# A helical minibinder on the loops of a plant hydroxylase

The surface this binder covers is mostly loop, with an exposed phenylalanine and tyrosine lying between an acidic patch and a largely basic one. It belongs to homoarginine-6-hydroxylase 2-ODD-C23.2 from Arabidopsis thaliana.

Target sequence: MVIYHRKVVFTYVRAKRFYHFLNIEMVTDFKSLLPVIDISPLLAKCDDFDMAEDAGVVEVVGKLDRACRDVGFFYVIGHGISDDLINKVKEMTHQFFELPYEEKLKIKITPTAGYRGYQRIGVNFTSGKQDMHEAIDCYREFKQGKHGDIGKVLEGPNQWPGNPQEYKDLMEKYIKLCTDLSRNILRGISLALGGSPYEFEGKMLRDPFWVMRIIGYPGVNQENVIGCGAHTDYGLLTLINQDDDKTALQVKNVDGDWIPAIPIPGSFICNIGDMLTILSNGVYQSTLHKVINNSPKYRVCVAFFYETNFEAEVEPLDIFKEKHPRKETSQVAKRVVYGQHLINKVLTTFANLVENS

Starting minibinder, 88 residues: SEELIRQAEWLLLEVKYLIFEARMLMEQGDLEEARRLLQEATELINKAQEIVDRALKLNPDSEEAKRLLEEVKKLIDRLEQLLEEIKN

Predicted starting complex, target first:
């Protein structure tokens, strides 16, 4: 038997070798593995008005539909974002978190900084349990007054590290690429739900807010340390860029089992959020996931959250109510105001930070 | 100039949506409603062209505005093609 580096080890290249070694029959038993989706055929056609009829797009759309109906998590390859950029984002984030504590505190989160900035290890809690991570919280910047009194809380620029010096420019380029990638994946998801490519680009969705959490998990000497407690993501779609050789993300499958999301170098891990569950009329369900750290090494995770417009009133889209009626109406009957919910979460999170400092 | 580019991008998105819907209606044989959507799309594309032309006047070297102008031309050609198809 030729296995493969267990810990690793499930890189795209090694996944390919693994299939060859084990013979195809093992693929049917891989409910403990997340789908790997090459979206390059989708991206090649996503701006064409005939994209829905392209055979490559149809194939990708089928894979997206199956992944979103099942576990709600998948790896994305063929996304067109260079390995150099993906790795440099993590490398510069490692460099920042390695700085002395006093240097990191220069960009600490405060109300006057629009609740943007650095959070020290141990001040975050999920479901009453301490999360063993440090982070930088970033949000889309917007013009003063754009989102009224509710949005005033988040006004102002993000607090980017000055060391490394290139950090801000790198991350702003990365955010634009992630925004474009998320929009294009959502065109595939829209087709998967039976809509036009553009159902997630309507008036309340086409100017998306975004959130970025730049997360550092300190190395641990014991097993099963909670890096981030179990939760679902709030927005539409999340793109996760994490260190390649450290498996810590766990995802709850439809059978109720926690399965590991083994890093694949050069991929994003992608998952759907609560707003997509609502918009799809419950066809796609957001997925519980957590971070459990067993590694003595420091681990970085950069999470990009693609959201609705800030002022969106989120409810099931009419086309998906029509195409998927009565699937689980009690679960998605709610109308949600995104910006109000975000601000409530921001204020609650900050109050907890102050209390636990 | 960036605001004009964003406005044009959103108008072009609406045009693409209307074209998609019109094509579905054409396949269903509802040619009267399809024509109505394509005429609406034609009004929006003309507005988008005016906005892109203004953006180019403010910044003739804008690569985004040049890209949008090319997209406008392609969509105009597509709309004319679809409107002609409805005639038979």
């Amino acid at each position: 038997m030729v296995i493969y580096h267990r810990k690793v080890v499930f890189t795209y290249v090694r996944a390919k070798r693994f299939y060859h070694f084990l013979n195809i029959e093992m693929v049917t038993d891989f409910k403990s593995l997340l789908p790997v989706i090459d979206i390059s055929p989708l991206l090649a056609k996503c701006d064409d008005f005939d994209m829905a009829e392209d055979a490559g797009v149809v194939e990708v759309v089928g894979k997206l539909d199956r992944a979103c109906r099942d576990v709600g998590f998948f790896y994305v390859i063929g996304h067109g974002i260079s390995d150099d950029l993906i790795n440099k984002v993590k490398e510069m984030t490692h460099q920042f978190f390695e700085l002395p504590y006093e240097e990191k505190l220069k960009i600490k989160i405060t109300p006057t900084a629009g609740y943007r900035g650095y959070q020290r290890i141990g001040v975050n809690f999920t479901s009453g349990k301490q999360d063993m991570h440090e982070a930088i919280d970033c949000y889309r910047e917007f013009k003063q007054g754009k989102h009224g009194d509710i949005g005033k809380v988040l006004e102002g620029p993000n607090q980017w590290p000055g060391n490394p010096q290139e950090y801000k420019d790198l991350m702003e380029k990365y955010i634009k690429l992630c925004t474009d990638l998320s929009r294009n994946i959502l065109r595939g998801i829209s087709l998967a739900l039976g809509g036009s490519p553009y159902e997630f680009e309507g008036k309340m969705l086409r100017d998306p807010f975004w959130v970025m959490r730049i997360i550092g998990y300190p190395g641990v000497n014991q097993e099963n340390v909670i890096g981030c407690g179990a939760h679902t993501d709030y927005g539409l779609l999340t793109l996760i860029n994490q260190d390649d050789d450290k498996t810590a993300l766990q995802v709850k499958n439809v059978d109720g089992d926690w399965i590991p999301a083994i890093p694949i170098p050069g991929s994003f891990i992608c998952n759907i959020g609560d707003m997509l569950t609502i918009l799809s009329n419950g066809v796609y369900q957001s997925t519980l996931h957590k971070v459990i750290n067993n590694s003595p090494k420091y681990r970085v995770c950069v999470a990009f959250f693609y959201e609705t417009n800030f002022e969106a009133e989120v409810e099931p889209l009419d086309i998906f109510k029509e195409k998927h009626p009565r699937k689980e109406t009690s679960q998605v009957a709610k109308r949600v105001v995104y910006g109000q919910h975000l601000i409530n979460k921001v204020l609650t999170t900050f109050a907890n930070l102050v209390e636990n400092s | 100039s960036e605001e004009l580019i964003r406005q044009a991008e959103w108008l072009l998105l609406e045009v693409k949506y209307l074209i998609f819907e019109a094509r579905m209606l054409m396949e269903q044989g509802d040619l009267e409603e399809a024509r109505r959507l394509l005429q609406e799309a034609t009004e929006l594309i003309n507005k988008a062209q005016e906005i892109v032309d203004r953006a180019l006047k403010l910044n003739p070297d804008s690569e985004e505005a040049k890209r949008l102008l090319e997209e406008v031309k392609k969509l105009i050609d597509r709309l004319e093609q679809l409107l002609e198809e409805i005639k038979n």

All structures and binding effects here are computed predictions, not experimental observations.

Binder helix 1 runs along the target's S196, P197, Y198, E201, R206 and D207, and reaches its acidic D50 and E53. Helix 3 rests against target F49. Each step edits the current lead, the best design so far. Edits and positions refer to the binder, and target residues are identified as such.

## Helix 1 and the charged edges

Step 1 is R6K+M24Y. Binder R6 lies near the like-charged target residues R140 and K146, while M24 has no lasting contact. Per the model, the pair probably impairs recognition severely. The binder can no longer be placed reliably, and this step alone cannot tell which edit is responsible.

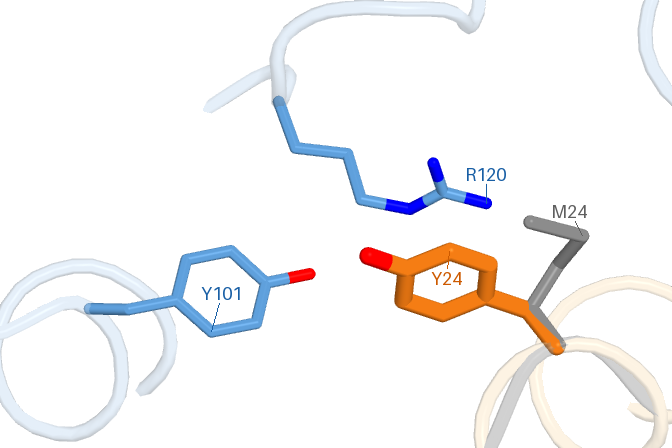
M24Y near target Y101 and R120, with the old binder laid onto the new pose, the old side chain gray, the new one orange and target residues blue. The close-ups each come from a single predicted structure, whose polar contacts are dashed; the text follows the consensus of the predictions, so the two can differ.

Step 2, R6E, reverses the charge facing target R140 and K146. In the model, it appears to impair binding greatly. No dependable binding mode emerges. Simple charge pairing would favor glutamate here, so the starting contacts do not explain the loss.

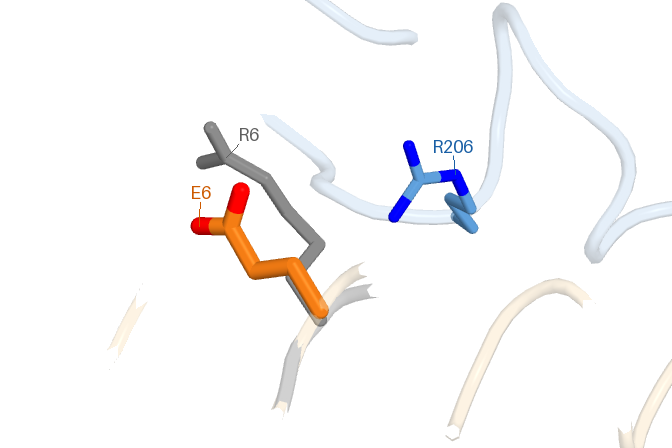
R6E with target R206, the old binder overlaid on the new pose.

Step 3 is R6K+R23K, changing both the arginine near target R140 and the one that forms salt bridges with target D50 and E53. In this variant, predicted recognition about equals that of the current lead. K23 bridges only to target E53, K6 has no steady partner, and binder W10 and L13 lose some packing while F20 gains target G195. Lysine seems tolerable at position 6, which casts suspicion on M24Y in step 1.

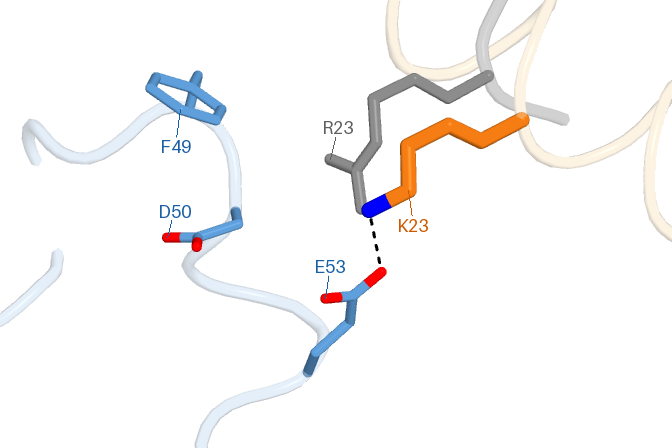
R23K beside target F49, D50 and E53.

## The middle of helix 1 and its surroundings

Step 4, R6K+I19F, combines the same edit at the basic patch with one at I19, which has no stable target contact. Swapped into the current lead, the pair slightly boosts predicted binding and is carried forward. K6 stays near target R140 but not K146, and F19 finds no steady partner. Reduced repulsion may help, though neither edit is isolated.

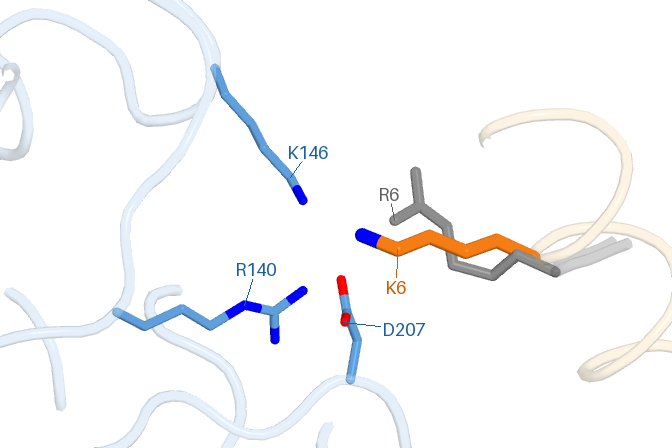
R6K near target R140, K146 and D207.

Step 5, F20K, replaces a ring that rests on target S196 and P197. The computed verdict is sharply reduced binding. The model cannot settle on a pose, which suggests that a flexible, charged chain cannot stand in for a flat ring against this proline-containing loop.

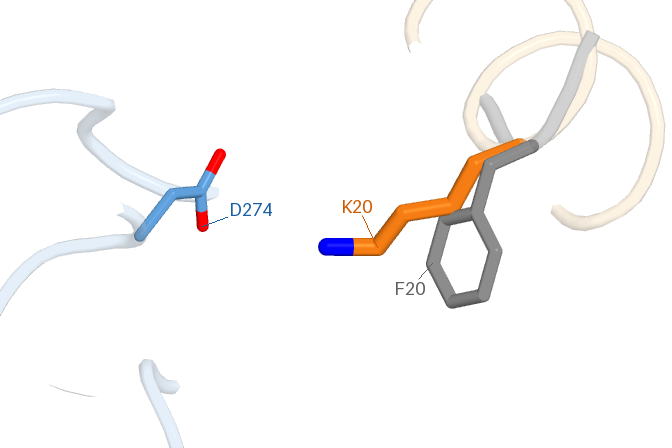
F20K with target D274, the old binder overlaid on the new pose.

Step 6 is E9W+F19I, at two helix 1 residues without lasting contacts. Relative to the current lead, it weakens the modelled association. W9 only grazes target R183 and R187, and I19 holds no contact. Removing an acid near those arginines could be costly, as could undoing F19.

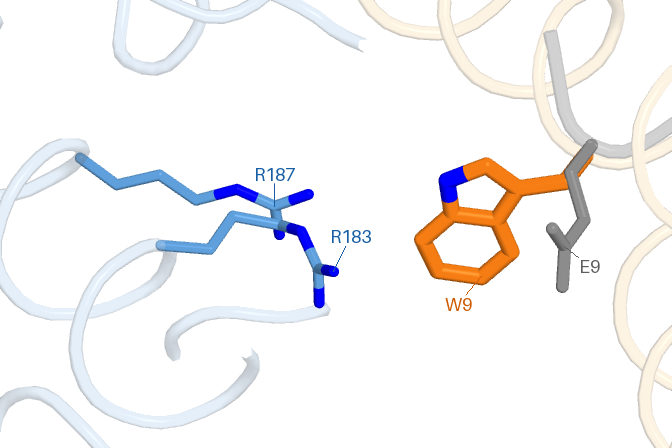
E9W beside target R183 and R187.

Step 7, F19I+M24L, also changes two residues that do not steadily engage the target. Per the model, it probably leaves recognition about intact, and the lead stands. I19 meets target F49, L24 stays free, and binder R78 loses its salt bridge to target D50. The gain and loss may cancel.

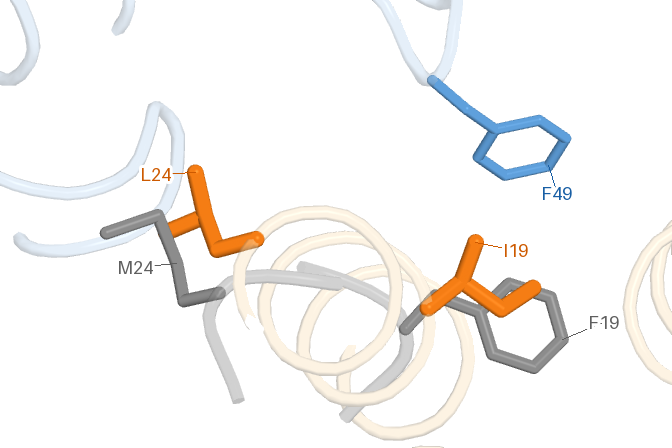
F19I+M24L with target F49.

Step 8 is F19I+K74R; like F19, K74 on helix 3 has no regular partner. As modelled, the pair appears to leave binding essentially unaffected and is not kept. I19 brushes target F49, R74 stays unengaged, and binder R78 again loses target D50. These neutral results with F19I point to E9W as the likelier liability in step 6.

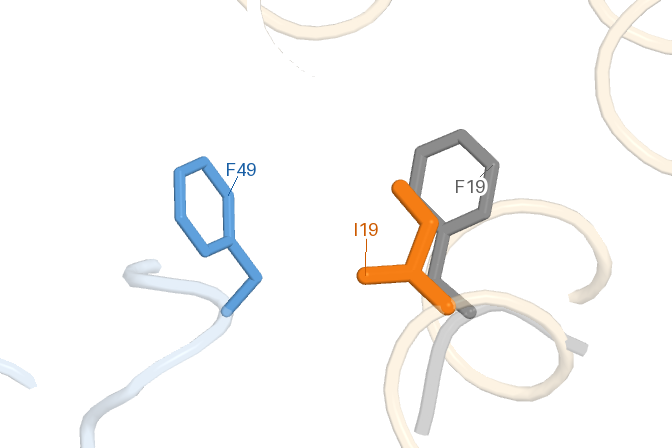
F19I beside target F49.

Step 9, F19M, changes that unengaged phenylalanine alone. Predicted recognition in this variant is improved, and it becomes the current lead. M19 lies against target F49, and binder K6 gains a salt bridge to target D207. Methionine's flexible chain plausibly reaches a surface that the rigid ring could not.

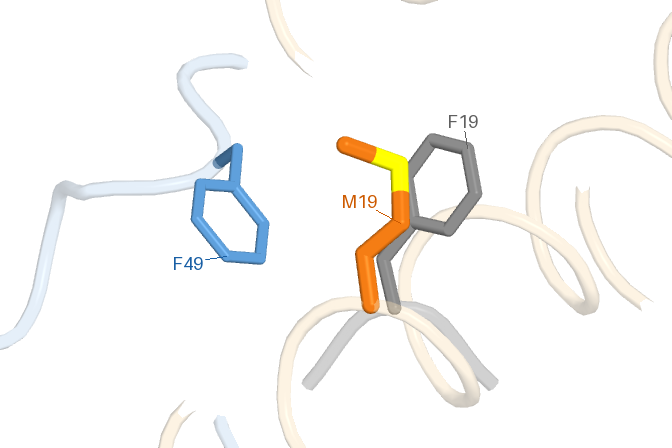
F19M beside target F49.

Step 10, M19I+F20L, alters the contact with target F49 and the one with target S196 and P197. Put into the current lead, these edits badly impair predicted binding. No reliable pose remains. Together with F20K, this suggests that position 20 needs an aromatic face, although M19I may share the blame.

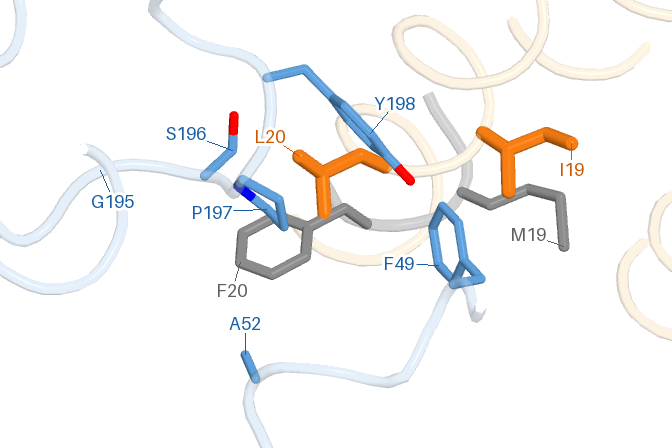
M19I+F20L among target F49, A52 and G195 to Y198.

Step 11, M19I+R67E, replaces the methionine on target F49 and a helix 3 arginine with no lasting contact. The model's verdict is reduced binding. Neither new residue engages the target. Binder L75 gains target F49, but binder R23 and L82 lose it, and R78 loses its bridge to target D50. A looser hold around F49 is a likely cause, though the charge reversal could contribute.

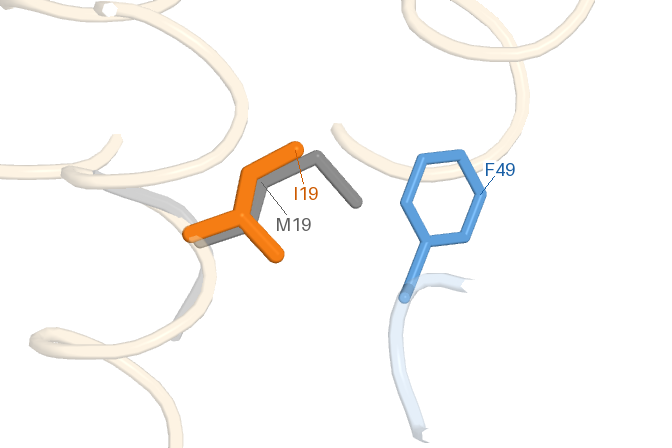
M19I beside target F49.

## Along the target's G195 to R206 stretch

Step 12, M19I+E21W, gives up the methionine on target F49 and replaces E21, a helix 1 residue without a steady partner. Relative to the current lead, it strengthens the predicted association, and both edits are kept. W21 covers target G195, S196 and I319, and binder K16 reaches target F49. I19 is unengaged, binder K6 and R78 lose their salt bridges, and R23 leaves target F49. Since M19I accompanied losses earlier, position 21 is the likelier source of the gain.

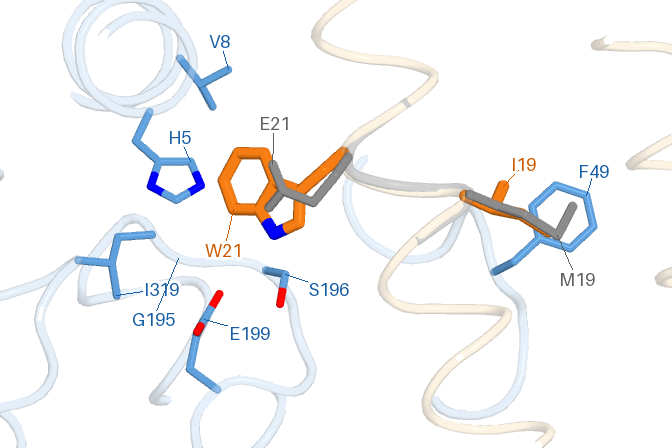
M19I+E21W with target F49, G195, S196, E199 and I319, the old binder overlaid on the new pose.

Step 13, W21N, removes the ring from target G195, S196 and I319. Per the model, recognition probably stays much the same, and the lead keeps W21. N21 has no lasting contact and binder K16 leaves target F49, but binder E3 pairs with target K143 and binder E27 no longer sits near the like-charged target E53. These shifts may compensate, or the benefit in step 12 may have come largely from removing a glutamate near target E199.

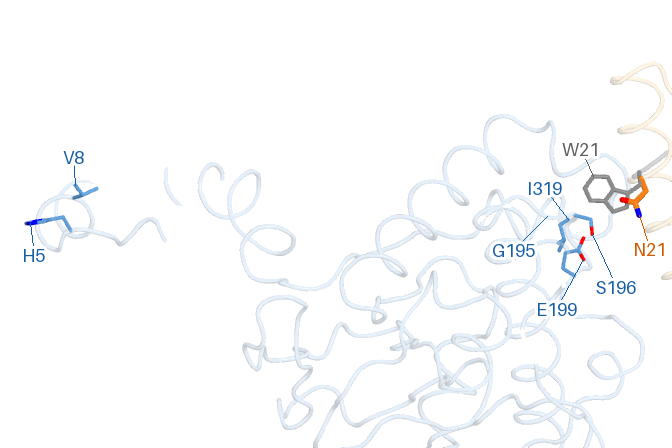
W21N near target G195, S196, E199 and I319.

Step 14 is Y17F+W21E. Binder Y17 rests on target S196 and Y198, and W21 on target G195, S196 and I319. The modelled pair appears to impair binding heavily. F17 now meets target Y198, E199 and G202, E21 holds no contact, and binder K16 loses target F49. Both the restored acid and the missing hydroxyl may matter.

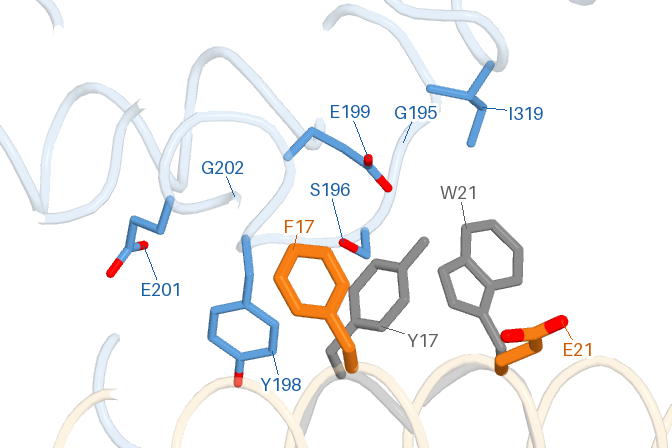
Y17F+W21E with target S196, Y198, E199, G202 and I319.

Step 15, W21E+L75F, removes the same tryptophan contacts and enlarges a helix 3 leucine that touches target F49. In this variant, computed recognition is poorer than in the current lead. F75 still meets target F49, but binder K16 loses it, E21 is unengaged, and binder E71 approaches the like-charged target D47. The shared W21E edit suggests that an acid is unwelcome at position 21.

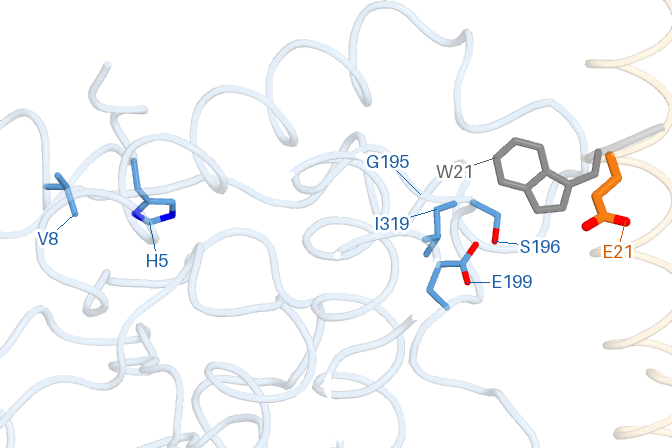
W21E near target G195, S196, E199 and I319.

Step 16, L13Y+W21E, joins that tryptophan replacement to an edit at L13, which sits against target Y198 and E201. Swapped into the current lead, the pair severely impairs expected binding. The binder's placement becomes uncertain. Other E21 designs keep a pose, so tyrosine may be too bulky at position 13.

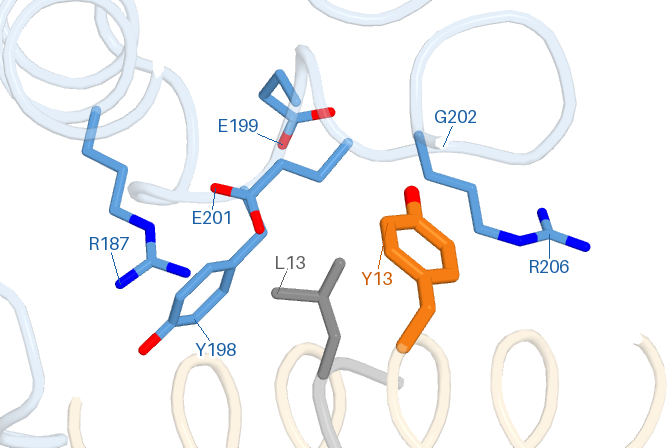
L13Y among target R187, Y198, E201 and R206.

Step 17 is E14D+W21Y+L75A. Binder E14 only skims target R206, W21 covers target G195, S196 and I319, and L75 touches target F49. The predicted verdict is greatly improved binding, and all three edits are carried forward.

D14 forms a salt bridge with target R206. Y21 lies against target S196 and E199, hydrogen bonding to E199 and to the backbone of S196. A75 retains target F49, which binder I19 now joins. Binder L13 gains target R206 and R23 bridges to target D50, while Y17 leaves target S196. Shorter side chains may let the helices seat more closely while tyrosine adds polar anchoring, but no single edit can take the credit.

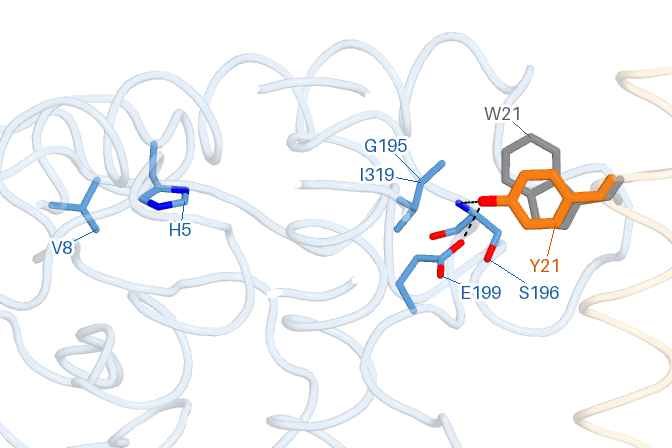
W21Y near target G195, S196, E199 and I319.

Step 18, D14E+Y21Q+A75L, changes the residues holding target R206, S196, E199 and F49. Relative to the current lead, it greatly weakens the computed association. E14 and Q21 have no steady partners, L75 scarcely reaches target F49, and binder K16 and I19 both lose that ring. Keeping the charge at 14 and a polar group at 21 seems insufficient, which suggests that length and shape matter across these three positions.

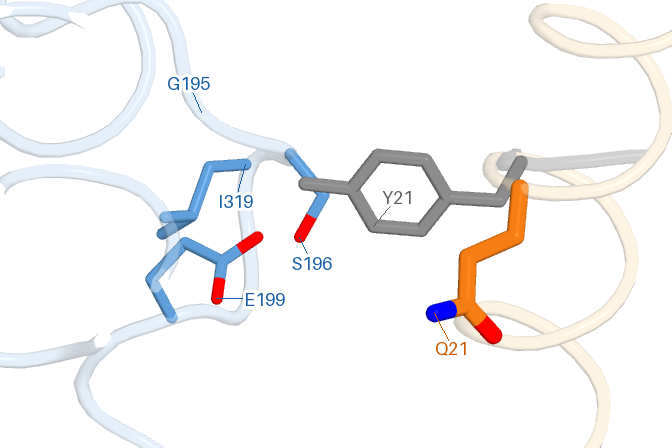
Y21Q near target G195, S196, E199 and I319.

Step 19 is E9D+L13I+V15I, all on helix 1. L13 rests on target Y198, E201 and R206, whereas E9 and V15 have no stable contacts. Per the model, the trio probably enhances recognition slightly, and it is kept. I13 lightly touches target R187, Y198, E201 and R206, D9 and I15 remain unengaged, and binder Y21 gains target I319. A small shift in seating may help, but the contacts give no clear explanation.

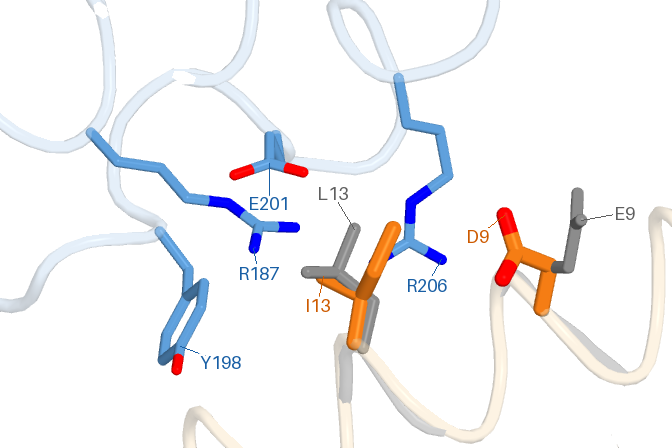
E9D+L13I with target R187, Y198, E201 and R206, the old binder overlaid on the new pose.

## The whole interface

The best design overall comes from step 19. It carries R6K+E9D+L13I+E14D+V15I+E21Y+L75A, has a confidently modelled interface, and is predicted to bind far better than the start.

Final sequence: SEELIKQADWLLIDIKYLIFYARMLMEQGDLEEARRLLQEATELINKAQEIVDRALKLNPDSEEAKRLLEEVKKAIDRLEQLLEEIKN

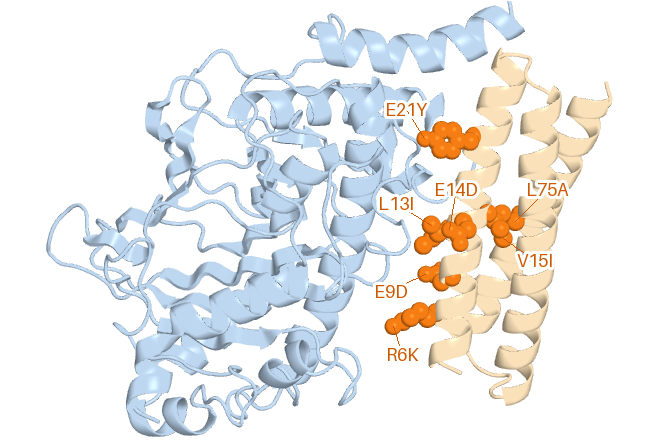
The final complex, with the target pale blue, the binder pale orange and side chains that differ from the start as orange spheres.

The predictions favor an aromatic face on helix 1: F20 over target G195 to P197, Y17 on target Y198, and Y21 hydrogen bonding to target S196 and E199. Around target F49 they favor aliphatic side chains, with methionine or, in the final setting, isoleucine at 19, and alanine at 75 when combined with D14 and Y21. Salt bridges flank this core, joining binder D14 to target R206, binder R23 to target D50 and E53, and binder R78 to target D50. Binder W10 and K16 also contact the target, though neither was varied.

The clearest things to avoid, each computed as a single edit, are lysine at 20 and glutamate at 6. Combined edits also argue, less firmly, against leucine at 20, glutamate at 21, phenylalanine at 17, and large aromatic side chains at 9, 13 and 24.